# Shaping a minibinder against a hemerythrin-like protein

The target is a hemerythrin-like domain-containing protein from unclassified Comamonadaceae.

Target sequence: MSFQWMDDYASGNAVLDTAKKSLFELSEKLEATDDWIALRHVILALYKEMKALFEIEEAWMREAKYAARDVHCQQHADFLERLADRSTDVGKGHMNKKAILKVMTEWAQNHVPGEDAALTRVVQPQS

Starting binder: MSSARNRREIRFLRRMLRLLIRDLIDEIRRAARRRDDDGEDDEDFRSRSADLLEFIAEILAEIIEVRRKEARDAQ

Here is the predicted structure of the unmutated complex.
């Protein structure tokens, strides 16, 4: 629902596209997970997969000498920091799942079709 | 780049570890306060505590792996 993969998100880079699809699926799992132990496992997986995805994408941008690389990398750093901060902010010993979902929603609904699509148009073969 | 991202990940993992240890301590305290428990409460405590311990072990293993990656990158 909130994390539906759309075909026009595909960059043509199979490794990158597979990693993005996996992160969309994990984000759906986050939304569906109520058990707090299971939720912590999903959050760890989200962080690790987001980090790995961003490393792949940043290497691609570096190889392509992408003009907006510095801004894009800063956005990636901001996403990882927000994910870590929201997932470890327990106030009253309780994780705020809505705040964590908001980070993932902003990535999936804003960053992927915006900044990632712009990157694809510059560096990929025809799309 | 890689080094800064690894340090950020270790900080995140340490924060999660601290929270998991606190959660385990809270489970132990809850179990210690219950005096009229039946078998279901004991089974629930054992199950939840086992899950927390397994996750703590996973976080520790991940911290070790990220530190080993840092050491390889520093060579």
């Amino acid at each position: 629902m909130s994390f539906q993969w759309m075909d026009d998100y595909a960059s043509g880079n199979a490794v990158l596209d597979t990693a993005k699809k996996s992160l969309f699926e994990l984000s759906e799992k986050l939304e569906a997970t109520d058990d707090w132990i299971a939720l912590r496992h999903v959050i760890l997986a989200l962080y690790k997969e987001m980090k790995a995805l961003f490393e792949i994408e940043e290497a691609w941008m570096r190889e392509a000498k992408y003009a907006a690389r510095d801004v894009h990398c800063q956005q990636h750093a901001d996403f990882l920091e927000r994910l870590a901060d929201r997932s470890t902010d327990v106030g009253k010993g309780h994780m705020n799942k809505k705040a964590i979902l908001k980070v993932m929603t902003e990535w999936a609904q804003n960053h992927v079709p915006g900044e990632d699509a712009a990157l694809t148009r510059v560096v990929q073969p025809q799309s | 780049m890689s080094s800064a991202r690894n340090r950020r990940e270790i900080r995140f993992l340490r924060r999660m570890l601290r929270l998991l240890i606190r959660d385990l301590i809270d489970e132990i305290r809850r179990a210690a306060r219950r005096r009229d428990d039946d078998g279901e409460d004991d089974e629930d405590f054992r199950s939840r505590s086992a899950d927390l311990l397994e996750f703590i072990a996973e976080i520790l293993a991940e911290i070790i792996e990220v530190r080993r990656k840092e050491a390889r990158d520093a060579q």

Structures and outcomes here are computed, not measured: each change in binding reflects how a structure prediction model scores the variant's interface.

## The face of the first helix

What happens if we swap binder Glu9 to Ala and Met16 to Tyr? Glu9 touches target Tyr47 and forms a salt bridge with Lys51, while Met16 rests against target Arg40 and Thr88. The pair is superior by the score and becomes the best design so far. Ala9 keeps both neighbors without the bridge, and Tyr16 meets target Ile43 and hydrogen-bonds to the backbone of Arg40. That anchored ring may explain the gain, though either swap could contribute.

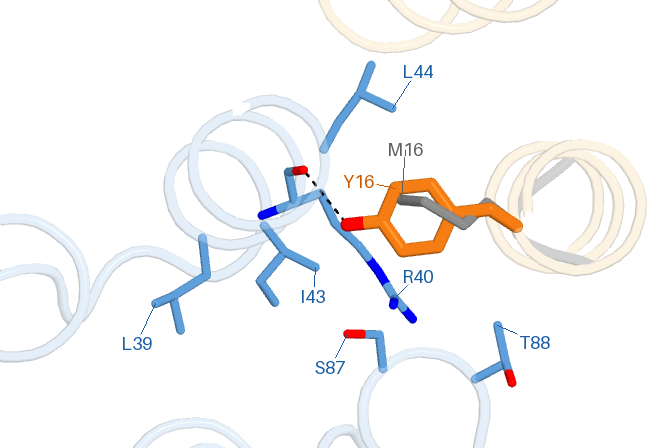
Met16 to Tyr near target Arg40, Ile43 and Thr88, with the old side chain gray, the new one orange and target residues blue. These views use one predicted model apiece and draw its polar contacts as dashes; the discussion ignores those that don't recur across predictions.

Binder Asn6 now hydrogen-bonds to target Lys51, so what does Asn6 to Leu do? The score holds about steady, and Asn6 stays. Leucine only grazes the lysine, suggesting that the bond is dispensable.

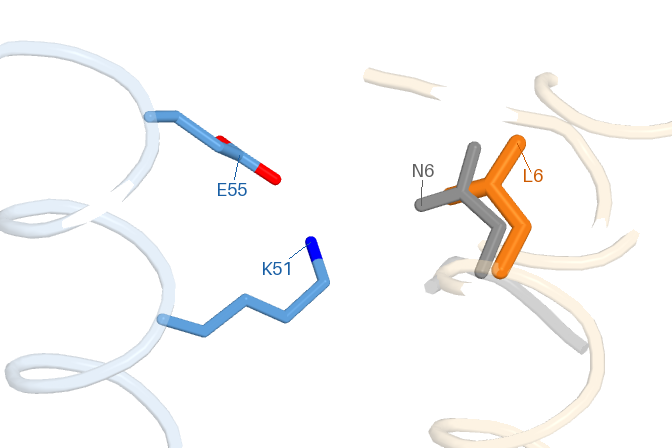
Asn6 to Leu near target Lys51 and Glu55.

And binder Tyr16 to Glu, which puts an acid where the ring meets target Arg40 and Ile43? This trial is far inferior by the score. Glu16 forms a salt bridge with that arginine but loses the backbone bond and the isoleucine, and binder Phe12 and Leu19 leave target Thr88. A charge pair apparently cannot replace a bulky side chain's packing.

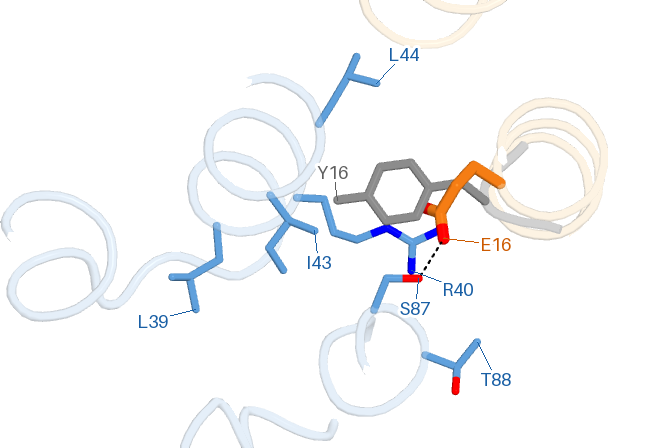
Tyr16 to Glu near target Arg40, Ile43 and Thr88.

How about binder Ala9 to Ser, adding a hydroxyl against target Tyr47 and Lys51? The two score about alike, so Ala9 remains. Serine keeps only the lysine contact; either small residue seems to fit.

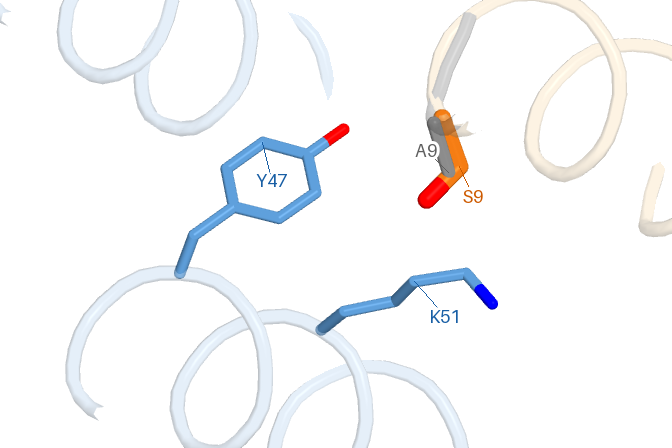
Ala9 to Ser beside target Tyr47 and Lys51.

What if the binder takes Arg5 to Lys, Phe12 to Leu, Arg22 to Lys and Leu52 to Met together? Arg5 touches target Lys51 and Leu80 and pairs with target Glu58, while Phe12 nestles among target Tyr47, Ala84, Ser87 and Thr88. Arg22 brushes target Val90, and Leu52 meets target Trp36 and Ile37. By the score, the result is far inferior. The binder cannot be placed reliably, so its new contacts are unknown. Losing the well-surrounded Phe12 ring is one plausible cause.

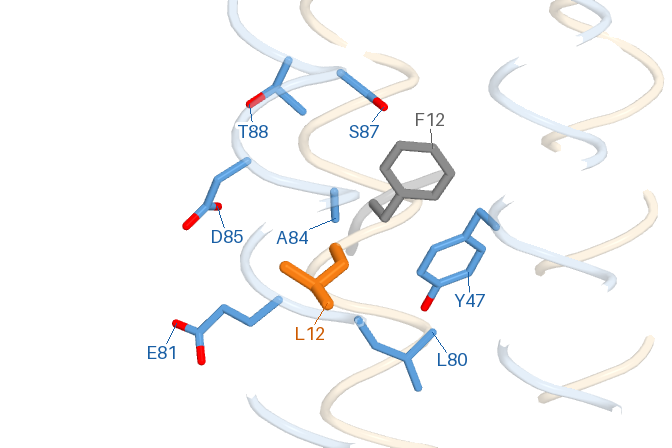
Phe12 to Leu near target Tyr47, Ala84, Ser87 and Thr88.

## Across both helices

On the second helix, binder Arg48 leans on target Ile37. What follows from Arg48 to Val? Little changes in the score, and the swap is set aside. Valine meets target Trp36 as well as Ile37, a reasonable nonpolar match, while binder Leu19 loses target Val90.

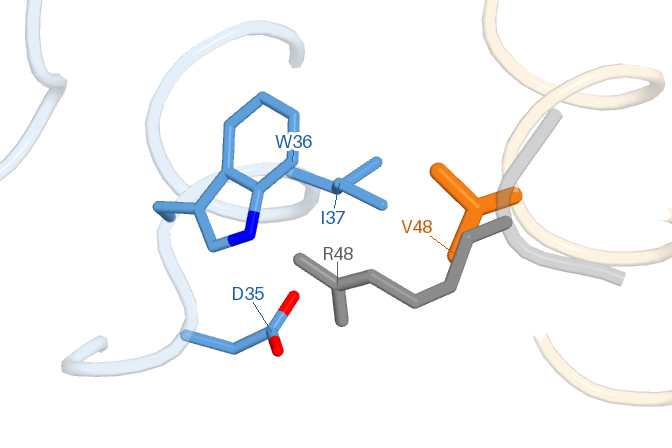
Arg48 to Val near target Asp35, Trp36 and Ile37.

Where do binder Arg5 to His, Tyr16 to Trp, Leu20 to Gly and Lys69 to Arg lead? Arg5 pairs with target Glu58, Tyr16 and Leu20 touch target Arg40, and Lys69 pairs with target Glu55. The variant roughly ties with the best design so far, which stands. His5 hydrogen-bonds to target Glu58, and Trp16 spreads over target Arg40, Ile43, Leu44, Ser87 and Thr88 without the backbone bond. Gly20 gives up most of its contact, and Arg69 lacks the salt bridge. Broader packing may offset those losses.

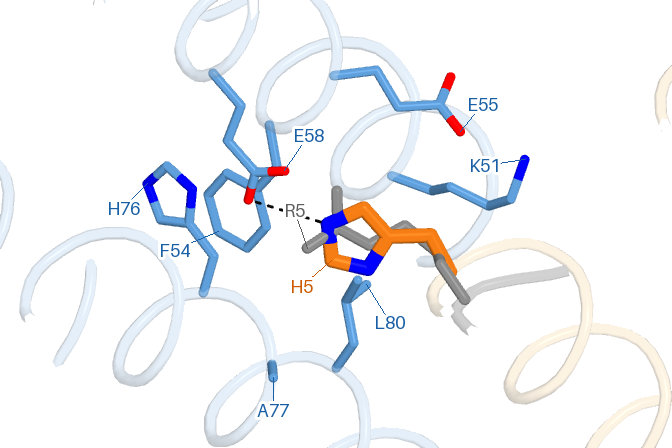
Arg5 to His near target Lys51, Glu58 and Leu80.

Binder Phe55 lies against target Arg40, His41 and Leu44. What would you expect from Phe55 to Leu? It is superior by the score and is carried forward. Leucine keeps the same neighbors, and binder Tyr16 and Ile59 now reach target Leu44. The smaller side chain probably lets both helices settle around that leucine.

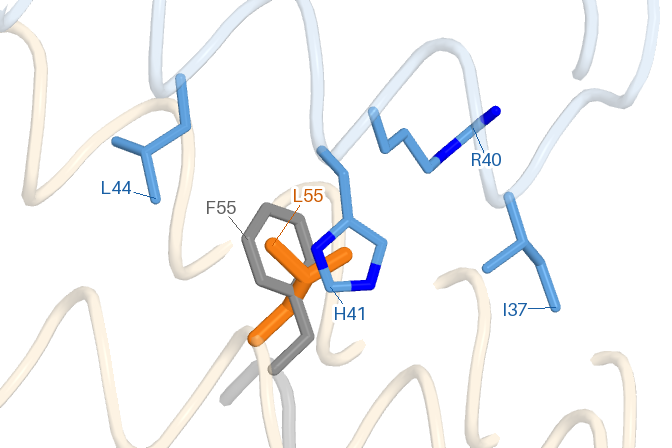
Phe55 to Leu beside target Arg40, His41 and Leu44.

What of binder Asn6 to Phe with Phe12 to Tyr? Asn6 bonds to target Lys51, and Phe12 sits among target Tyr47, Ala84, Ser87 and Thr88. This pair proves inferior by the score. Phe6 finds no lasting partner, and binder Arg5 slips off target Lys51, while Tyr12 keeps the ring's neighbors. Since the Asn6 bond seemed dispensable, the cost may lie in bulk at position 6 or an awkward hydroxyl at 12.

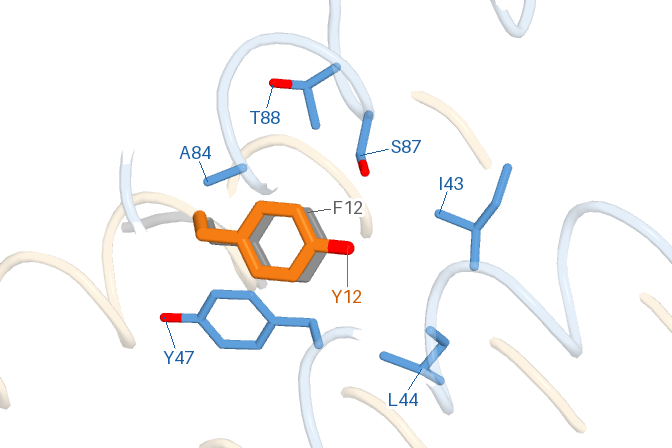
Phe12 to Tyr near target Tyr47, Ala84, Ser87 and Thr88.

Binder Arg5 forms salt bridges with target Glu55 and Glu58, and binder Lys69 with the first of these. How do Arg5 to Met and Lys69 to Trp fare? They leave the score about level, and neither is kept. Met5 lies along target Lys51, Phe54, Glu55 and Leu80, while Trp69 has no stable contact. Nonpolar packing, or relief of repulsion between binder Lys69 and target Lys51, may compensate for the bridges.

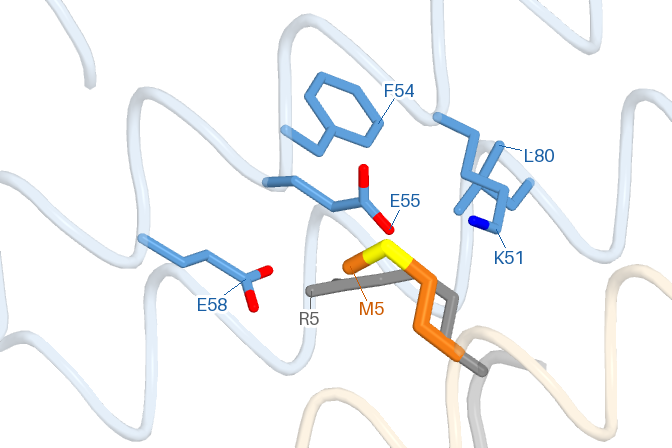
Arg5 to Met near target Lys51, Phe54, Glu55 and Leu80.

What comes of binder Arg15 to Phe with Tyr16 to Gln? Arg15 pairs with target Asp85 and hydrogen-bonds to Thr88; Tyr16 covers target Arg40, Ile43 and Leu44. The score rates this trial far inferior. Phe15 touches target Thr88 but makes neither polar link, and Gln16 merely skims target Arg40 and Ser87. Binder Phe12 and Leu19 lose the threonine, as they did with Glu16, hinting again that position 16 needs nonpolar bulk, although both swaps may hurt.

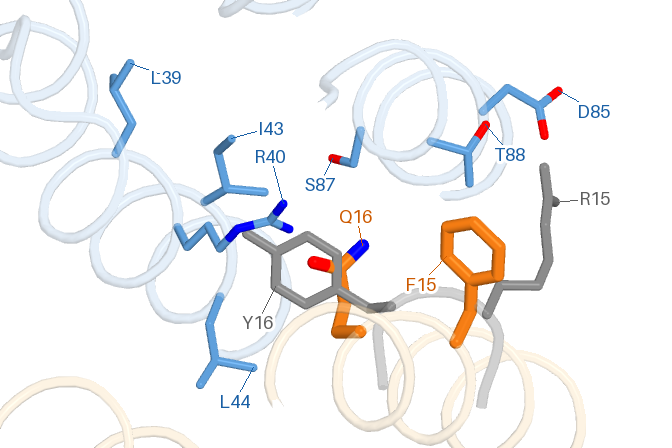
Tyr16 to Gln and Arg15 to Phe near target Arg40, Ile43, Asp85 and Thr88.

## The rim and the patch around target Tyr47

Binder Glu65 has no consistent partner on the target. Does Glu65 to Asn matter? Hardly, by the score, so Glu65 stays. Asn65 finds no partner either, as suits a position outside the interface, though binder Tyr16 loses target Leu44 and binder Lys69 its salt bridge.

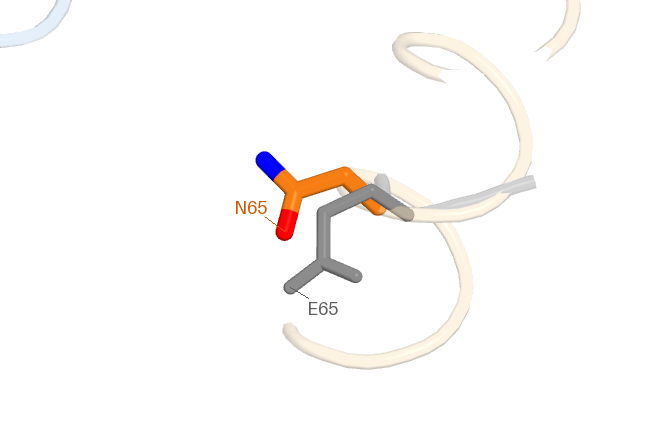
Glu65 to Asn, with no target residue near enough to draw.

How would you rank binder Ser2 to Lys, Arg8 to Lys, Ala9 to Arg and Tyr16 to Trp? Ser2 has no regular contact, Arg8 brushes target Tyr47, Ala77 and Glu81, Ala9 meets target Tyr47 and Lys51, and Tyr16 bonds to target Arg40. The set is far inferior by the score. The binder shifts: neither new lysine engages, Arg9 only grazes the surface, Trp16 leaves target Arg40 and reaches Tyr47, and binder Phe12 loses that tyrosine. Trp16 was tolerated in other company, so a long, positive Arg9 near target Lys51 is a reasonable but unproven suspect.

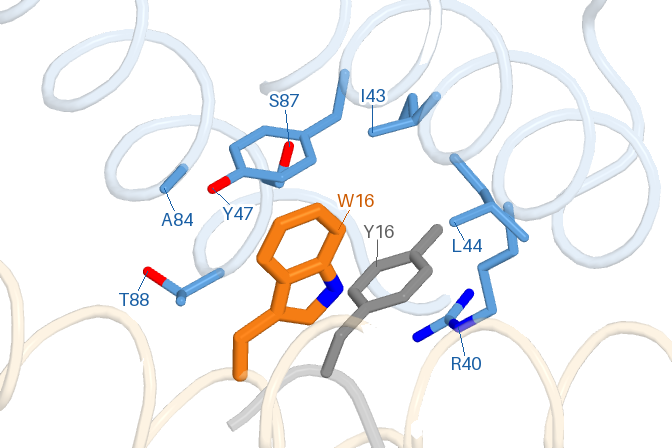
Tyr16 to Trp near target Arg40, Ile43, Tyr47 and Thr88.

And binder Arg8 to Gly, Leu13 to Phe, Arg18 to Ala and Arg30 to Glu? Arg8 has only those glancing contacts, Leu13 just reaches target Leu44, and the other two touch nothing consistently. Superior by the score, this becomes the best design so far. Phe13 lies against target Leu44, Tyr47 and Lys48, Gly8 skims that tyrosine, and Ala18 remains free. Glu30 brushes target Lys92, which now touches binder Asp23 and pairs with binder Glu27. Fuller packing and less positive charge facing the target's basic residues could both help, but no swap is isolated.

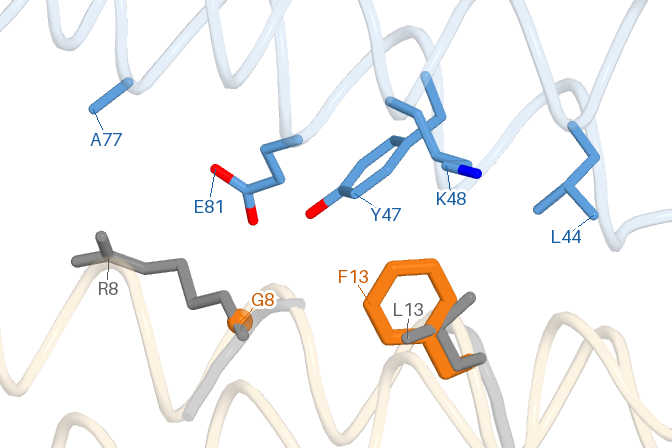
Leu13 to Phe and Arg8 to Gly near target Leu44, Tyr47, Lys48 and Glu81.

Binder Glu27 pairs with target Lys92, binder Ile59 touches target Leu44, and binder Asp38 and Glu65 lack steady partners. What do Glu27 to Leu, Asp38 to Ser, Ile59 to Val and Glu65 to Asn bring? A near tie, so none is adopted. Val59 still meets the target leucine, while the other three make no lasting contact. The lost salt bridge may be minor, or offset by a new one between binder Arg48 and target Asp35.

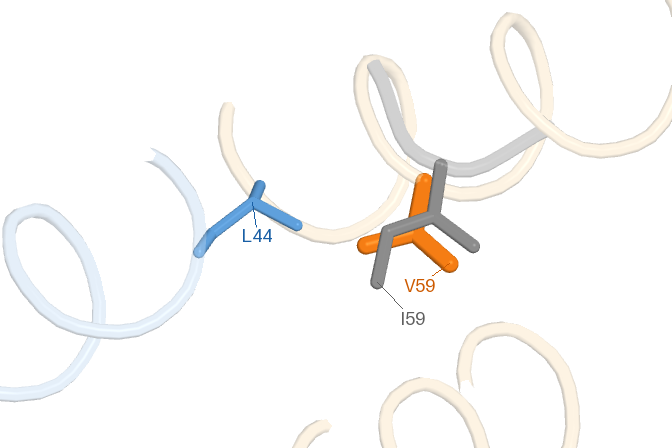
Ile59 to Val beside target Leu44.

## Around target Asp85 and Lys48

What happens with binder Phe12 to Ala and Arg15 to Glu? Phe12 contacts target Tyr47, Ala84 and Thr88, and Arg15 links to target Asp85 and Thr88. The design comes out far inferior by the score, with no dependable placement to inspect. Alanine would presumably leave a cavity, and glutamate would face a like charge on the aspartate.

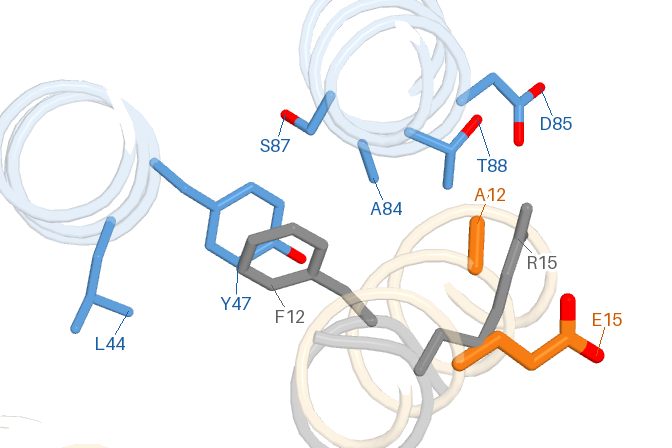
Phe12 to Ala and Arg15 to Glu near target Tyr47, Ala84, Asp85 and Thr88.

Binder Glu62 pairs with target Lys48, while binder Arg68 has no settled contact. Do Glu62 to Asp and Arg68 to Ala move the score? Scarcely, and they are not retained. Ala68 stays unengaged and Asp62 preserves the salt bridge, so either acid seems able to reach.

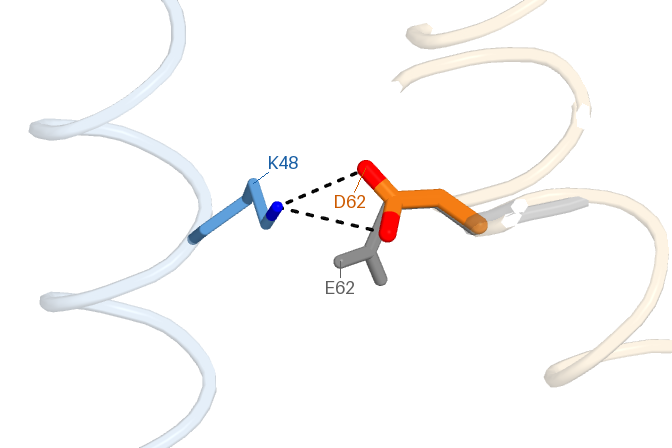
Glu62 to Asp beside target Lys48.

What about binder Arg11 to Met, Phe12 to Leu, Glu54 to Asn and Glu58 to Arg? Arg11 pairs with target Asp85, Phe12 sits among target Tyr47, Ala84 and Thr88, and Glu54 grazes target His41. Binder Glu58 touches target Leu44 and pairs with Lys48. By the score this trial is far inferior, and the binder's position is too uncertain to assign contacts. Removing the ring, losing salt bridges and setting arginine beside a lysine could each contribute.

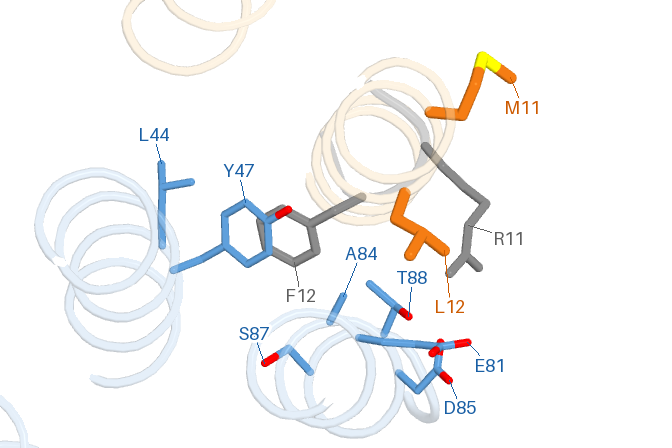
Phe12 to Leu and Arg11 to Met, laid onto the earlier design's pose, near target Tyr47, Ala84, Asp85 and Thr88.

## The whole interface

The best design overall is far superior to the start by the score, with a confidently predicted interface. It carries Arg8 to Gly, Glu9 to Ala, Leu13 to Phe, Met16 to Tyr, Arg18 to Ala, Arg30 to Glu and Phe55 to Leu.

Final binder: MSSARNRGAIRFFRRYLALLIRDLIDEIREAARRRDDDGEDDEDFRSRSADLLELIAEILAEIIEVRRKEARDAQ

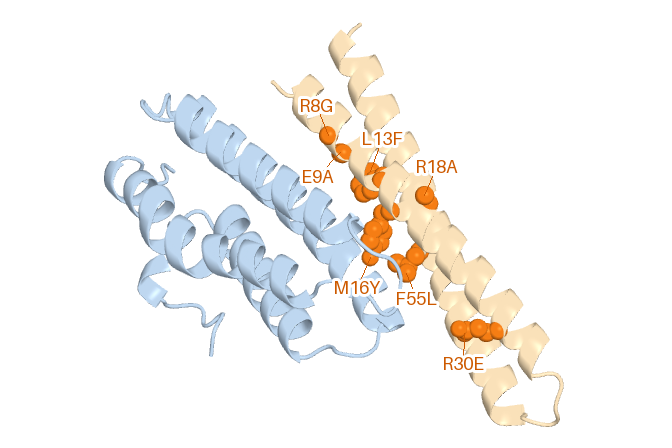
The final complex, with the target pale blue, the binder pale orange and side chains changed from the start as orange spheres.

So what does this target want? The predictions favor an aromatic cluster of binder Phe12, Phe13 and Tyr16 over target Ile43, Leu44, Tyr47, Ala84 and Thr88, flanked by a small residue at binder position 9 and leucine rather than phenylalanine at 55. Around this core, the favored design pairs binder Arg15 with target Asp85, and binder acids with target Arg40, Lys48 and Lys92. Binder positions 5, 48, 65 and 69 appear more forgiving.

The predictions argue against glutamate at binder position 16 and, on the weaker evidence of combined swaps, against glutamine there, arginine at 9 or losing Arg15. They also favor leaving Phe12 alone: although it is never changed singly, every variant that replaces it is inferior by the score.